# Comparing minibinder edits against a Photobacterium leucine-rich repeat protein

The target is a leucine-rich repeat protein from Photobacterium.

Target sequence: MTLPNPLHVKGNLNLENSDINYLPGVVRVDGNLNLAYSNIVLLPKKLEVAGYLNLAHTKITRLSPYLKIPGDLSLIGMPITQLPPYLSVGGDLYLAHTKITELPPNITVKGDIYLGGIQLKSIPETLRVGGNIYQ

Starting minibinder sequence: MSDFKKEKYFKEIEEAAEEGLEKLKGSPILQKAVEKVYQDVLSNIFNDKEKGNDLNLSGLNSFSDEDKLLYRQFFLVAQEINDEFIKDLKQ

All structures and outcomes here are computed rather than measured, with each effect resting on how a structure prediction model scores the interface.

## Trial 1: D54S

The starting design is the first incumbent. Its loop residue D54 lies against target N12, hydrogen bonding to both backbone and side chain. Can serine stand in?

Prediction: D54S is strongly disfavored by the calculation, and the binder cannot be placed reliably. Serine may be too short to make both bonds.

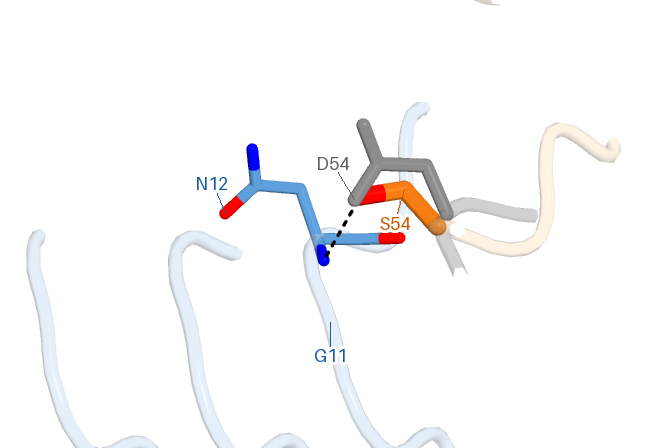
D54S beside target G11 and N12, with the old side chain gray, the new one orange and target residues blue. In every panel, a dashed line is a polar contact in that particular model; the text follows the consensus of the predictions, so the two can differ.

## Trial 2: D83G

In the binder's third helix, D83 forms a salt bridge with target K10. What happens with glycine?

Prediction: The variant is a far poorer predicted binder, with no dependable placement. Glycine removes the charge and may also loosen the helix.

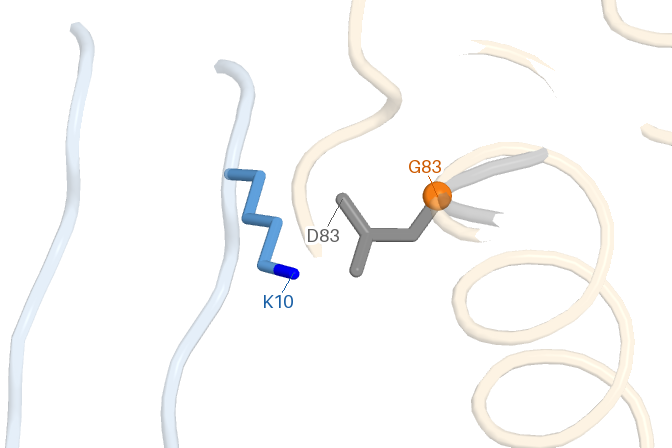
D83G laid onto the incumbent's pose, near target K10.

## Trial 3: N53Y

Binder loop residue N53 shares a backbone hydrogen bond with target G11. How does tyrosine fare here?

Prediction: N53Y is far inferior by the score, and its binding geometry is uncertain. Tyrosine could make the same backbone bond, so the contacts do not explain the drop.

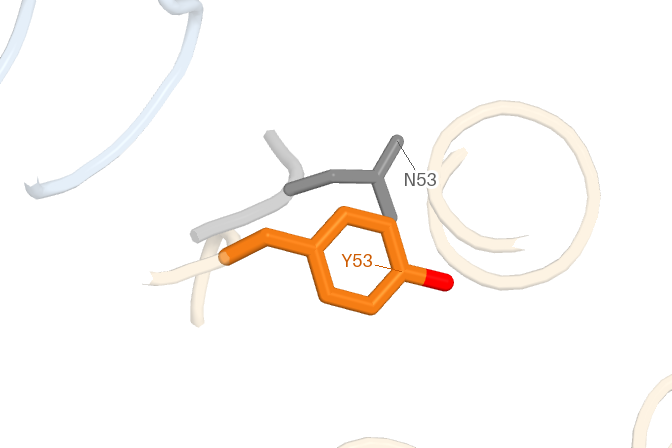
N53Y, with no target residue close enough to draw.

## Trial 4: D83A

Alanine suits helices much better than glycine does. Can it replace binder D83, the salt-bridge partner of target K10?

Prediction: Predicted affinity decreases sharply, and the model settles on no clear complex. Taken with D83G, this points to the missing acidic side chain more than to helix flexibility.

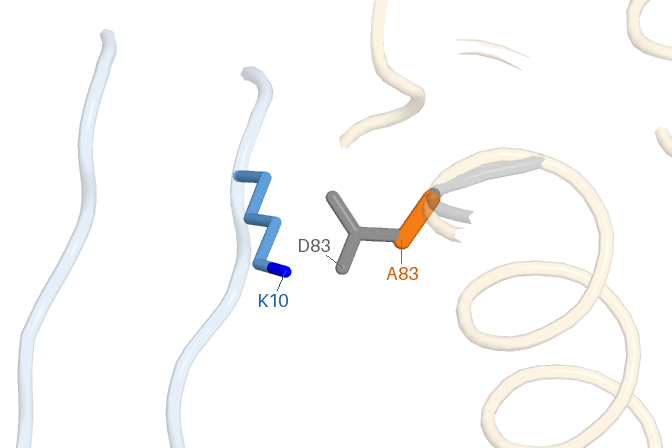
D83A superimposed on the incumbent's pose, with target K10.

## Trial 5: N56L

N56, in the binder loop, rests against target N14. What does a nonpolar leucine of similar size do?

Prediction: The calculation strongly disfavors N56L and leaves its placement unresolved. The target's amide probably prefers a polar neighbor.

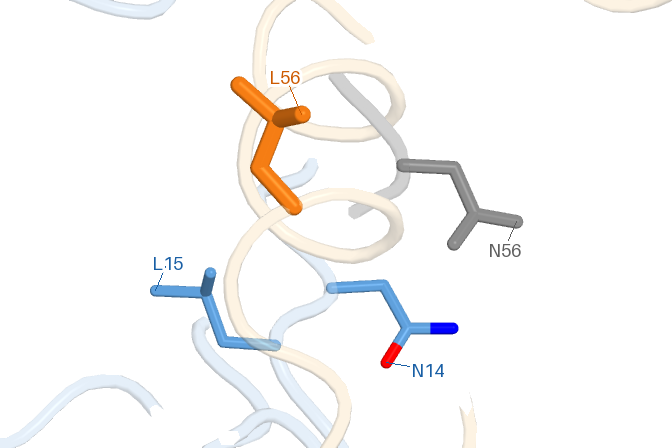
N56L laid onto the incumbent's pose, beside target N14 and L15.

## Trial 6: D54W

Binder D54 hydrogen bonds to target N12. Could tryptophan's broad ring serve instead?

Prediction: D54W is a much poorer predicted binder and has no reliable docking arrangement. With both a smaller and a larger replacement disfavored, the site seems to depend on aspartate's particular bonding geometry.

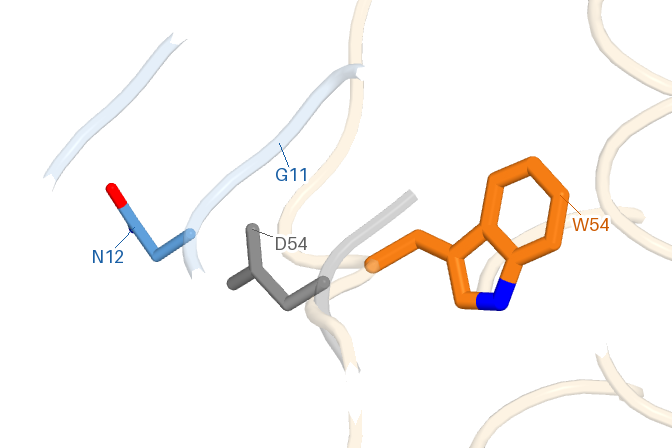
D54W overlaid on the incumbent's pose, near target G11 and N12.

## Trial 7: F4E

F4, in the binder's first helix, makes no consistent contact with the target. Does changing it to glutamate matter?

Prediction: Predicted affinity decreases greatly, and the complex becomes uncertain. Interface contacts offer no explanation, though a charge here might disturb the binder's own fold.

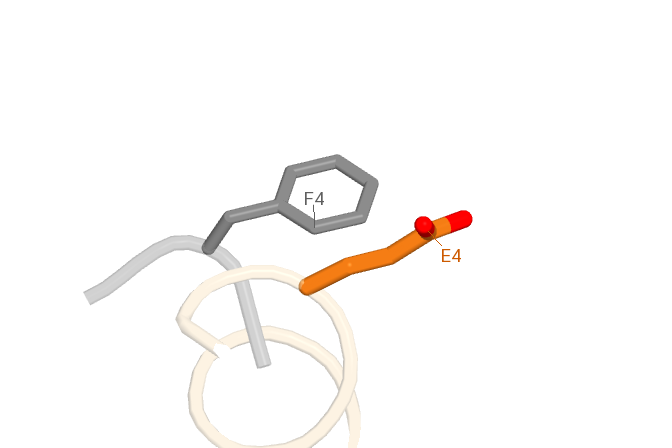
F4E, with no target residue near enough to show.

## Trial 8: N53I

Binder N53 meets target G11 through its backbone alone. What follows from an isoleucine?

Prediction: N53I is strongly favored by the calculation and becomes the incumbent. The bond to target G11 stays, and binder S58 gains a hydrogen bond to the backbone of target E16. Isoleucine branches close to the backbone, unlike asparagine or tyrosine, and may steady the loop in an extended shape.

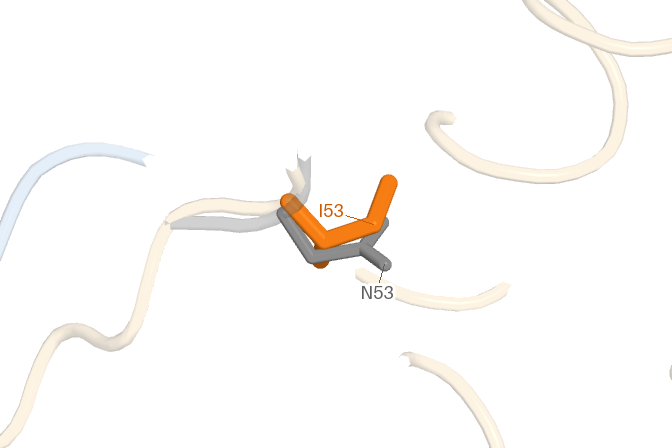
N53I, with no target residue within drawing range.

## Trial 9: G52T

Binder loop residue G52 only grazes target K10 and G11. How does a branched threonine do here?

Prediction: G52T is far inferior to the incumbent by the score. T52 leans on target K10, and contacts appear elsewhere with target P4, E16 and D19, but binder I53, N56 and S58 lose hydrogen bonds. Replacing the flexible glycine may pull the loop out of alignment.

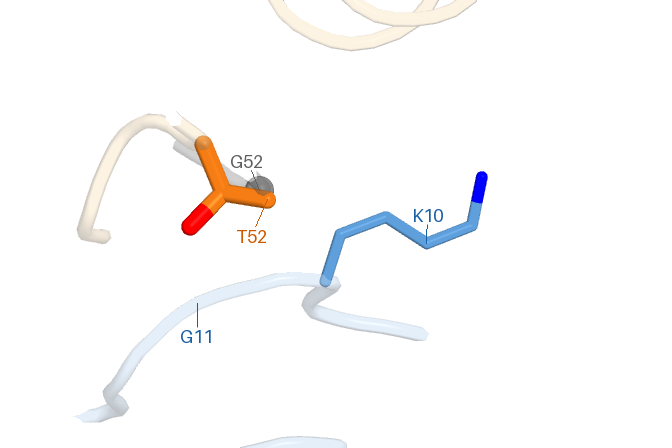
G52T next to target K10 and G11.

## Trial 10: N61E/R72K

Binder loop residue N61 hydrogen bonds to the backbone of target N17 and D19 and touches S18. In the third helix, binder R72 contacts target M1 and L3 and bonds to the T2 backbone. What do glutamate and lysine do together?

Prediction: The pair yields a far poorer predicted binder with no trustworthy placement. Glutamate might be repelled by target D19, but this trial cannot separate the edits.

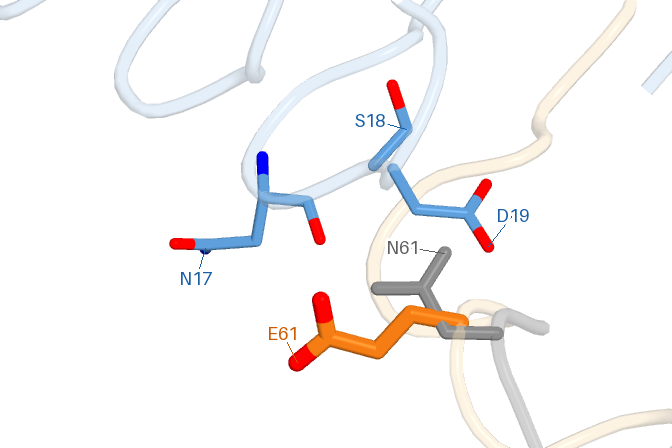
The N61E edit, with target N17, S18 and D19.

## Trial 11: F10K/L57F

Binder F10, in the first helix, has no lasting target contact. Binder L57, in the loop, touches target L15 and pairs its backbone with target N14. How do lysine and phenylalanine compare?

Prediction: Predicted affinity increases, and both edits join N53I in the incumbent. F57 keeps leucine's contacts and also reaches target M1 and L3, while binder K10 makes no steady contact. Binder K68 gains a salt bridge to target D19 and binder R72 meets target P4, though binder S58 loses its backbone bond to target N14. The ring may cover the nonpolar patch better, but neither edit is tested alone.

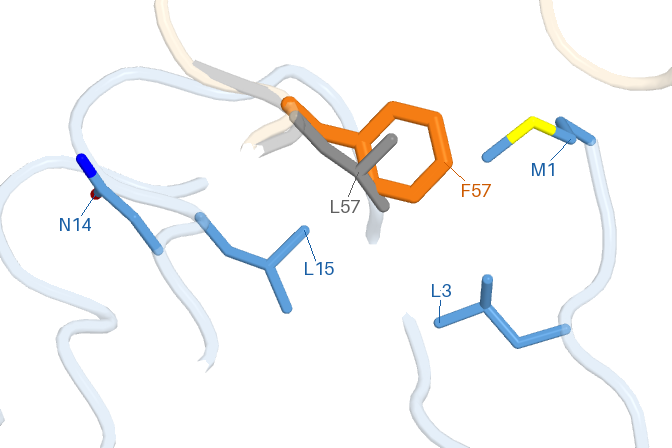
The L57F edit among target M1, L3, N14 and L15.

## Trial 12: N61D

Binder N61 bonds to the backbone of target N17 and D19. Can aspartate, nearly identical in shape, do the same job?

Prediction: N61D is heavily disfavored by the calculation, which finds no convincing complex. Aspartate lacks the amide's hydrogen bond donor and brings negative charge near target D19, likely drawbacks that glutamate shares.

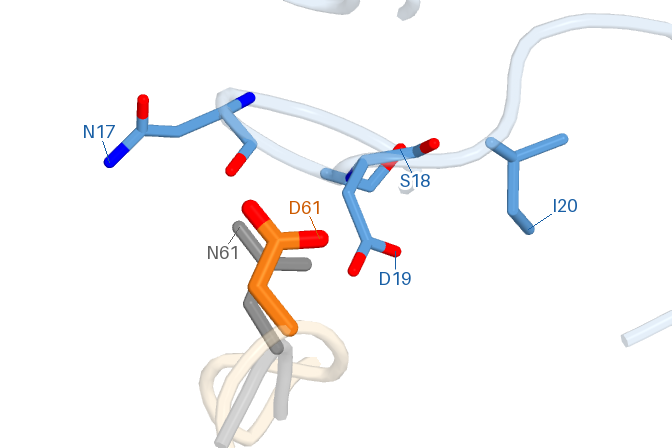
N61D laid onto the incumbent's pose, with target N17, S18, D19 and I20.

## Trial 13: G59N

G59, in the binder loop, just brushes target E16. What does an asparagine side chain change?

Prediction: G59N is inferior by the score. N59 makes a backbone bond with target E16 and a hydrogen bond to target N17. Meanwhile, binder N56 loses its bond to target N14, and binder S58 trades one hydrogen bond for another. The rearrangement apparently costs more than it brings.

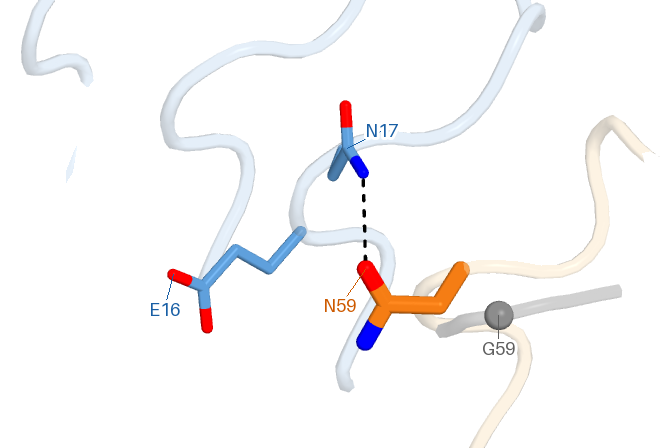
G59N beside target E16 and N17.

## Trial 14: R72V

In the incumbent, binder R72 bonds to the backbone of target T2 and touches P4. What happens with a small, nonpolar valine?

Prediction: R72V is a far better predicted binder and is carried forward. V72 keeps the contact with target P4, binder F57 reaches target L13 and I20, and binder L69 meets target M1. The T2 bond disappears, as does the bond from binder S58 to target E16. Removing a long, charged side chain plausibly lets the nonpolar surfaces fit more closely.

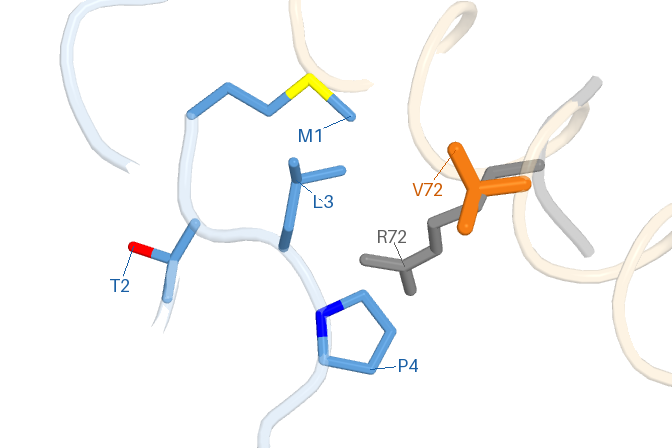
R72V with target M1, T2, L3 and P4.

## Trial 15: V72L

Binder V72 sits against target P4. Does the longer leucine make a difference?

Prediction: Predicted affinity is about unchanged, so valine stays. L72 touches target M1 instead, binder S58 regains its bond to target E16, and binder F57 loses target L13. The position appears to accept either aliphatic side chain.

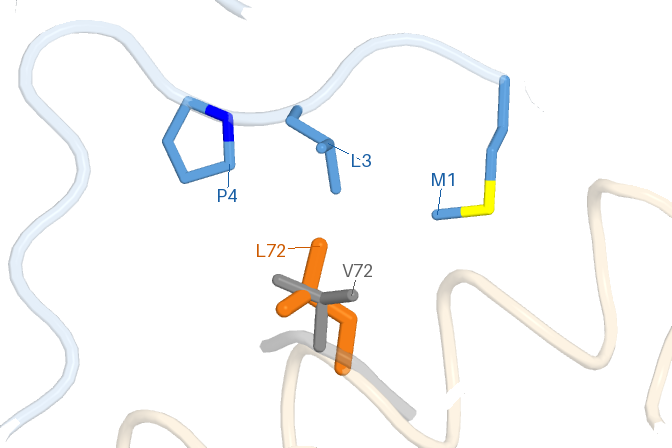
V72L near target M1, L3 and P4.

## Trial 16: L69W

L69, in the binder's third helix, contacts target M1. What does a bulky tryptophan do?

Prediction: L69W is roughly level by the score and is not kept. W69 spans target M1 and P4, and binder V72 also reaches M1, but binder F57 loses target L13. The gains and the loss may cancel.

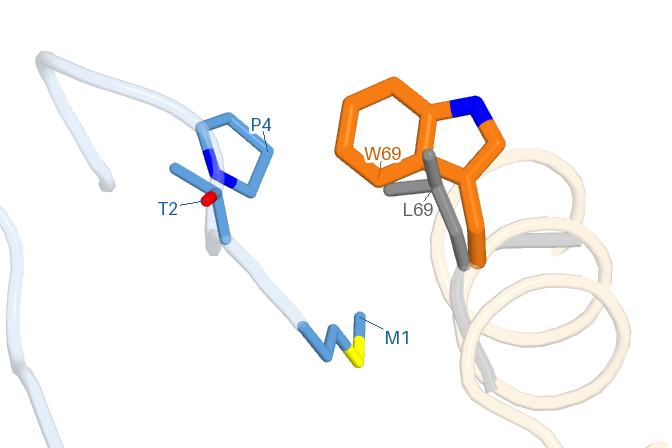
L69W alongside target M1, T2 and P4.

## Trial 17: F57L/D83E

Binder F57 contacts target M1, L3, L13, L15 and I20, while binder D83 pairs with target K10. What if leucine returns and the acid is lengthened?

Prediction: The calculation has no clear preference, and the incumbent stands. L57 retains target L3, L15 and I20, E83 keeps the salt bridge, and binder S58 gains bonds to the target backbone at N14 and E16. Both replacements seem to preserve the essential chemistry.

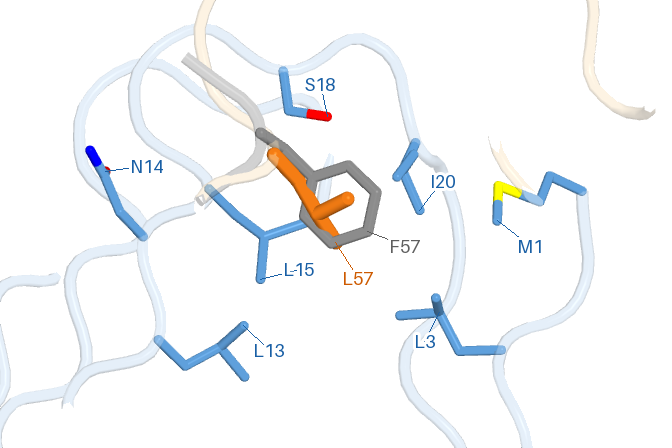
The F57L edit amid target M1, L3, L13, N14, L15, S18 and I20.

## Trial 18: L55Y

Binder loop residue L55 nestles against target V9 and L13, with backbone bonds to target N12 and N14. How does tyrosine compare?

Prediction: Predicted affinity decreases steeply. Y55 keeps those contacts and binder G59 gains a backbone bond to target E16, but binder F57 loses target L3, L13 and I20. The larger side chain probably displaces its neighbor from the nonpolar patch.

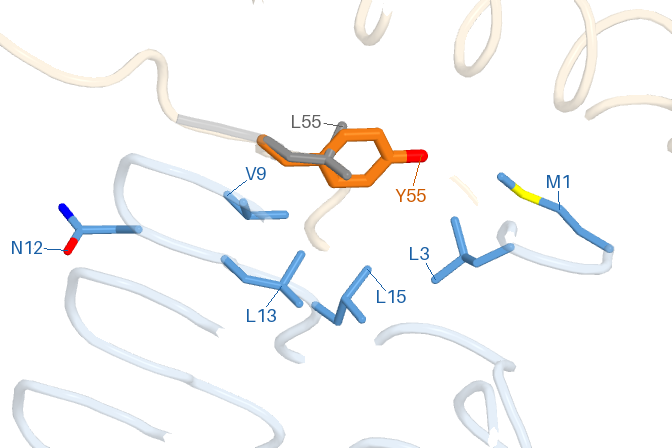
L55Y with target M1, L3, V9, N12, L13 and L15.

## Trial 19: D83E

Binder D83 forms the salt bridge to target K10. What does glutamate do on its own?

Prediction: D83E is a comparable predicted binder, and aspartate is retained. The salt bridge persists, suggesting that charge matters more than length. This also implies that F57L is roughly neutral once V72 is present.

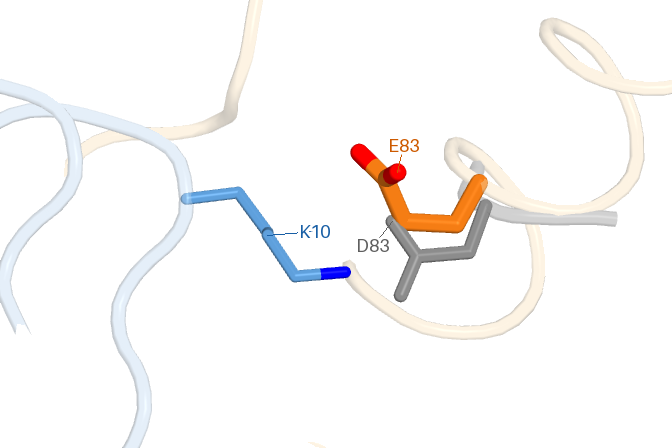
D83E facing target K10.

## The final design: F10K/N53I/L57F/R72V

The last incumbent is the best design overall, far superior to the start by the score, and its interface is modelled with confidence.

Final sequence: MSDFKKEKYKKEIEEAAEEGLEKLKGSPILQKAVEKVYQDVLSNIFNDKEKGIDLNFSGLNSFSDEDKLLYVQFFLVAQEINDEFIKDLKQ

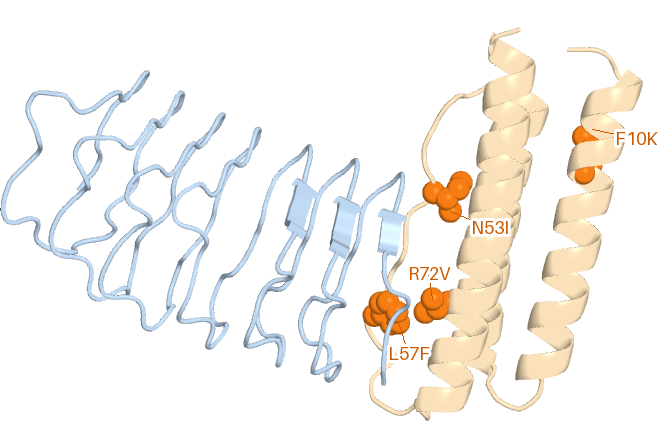
The whole final complex, with the target pale blue, the binder pale orange and side chains that differ from the start as orange spheres.

## What this target wants from a binder

The predictions favor a binder loop whose backbone pairs with target G11, N12 and N14. Within that loop, they favor isoleucine at 53, aspartate at 54 for target N12, and asparagine at 56 for target N14. Binder position 61 does best with a neutral amide facing the backbone of target N17 and D19.

For the nonpolar surface, they favor leucine at binder position 55 against target V9 and L13, and phenylalanine or leucine at 57 against target L3, L15 and I20. The binder's third helix does best with valine or leucine at 72, near the target's N-terminus, and either acid at 83, opposite target K10.

In the binder, the predictions argue against acids at 4 or 61, tyrosine at 53 or 55, arginine at 72, and removing the acid at 54 or 83. They also favor keeping G52 and G59, where the replacements tried add contacts at the expense of existing hydrogen bonds.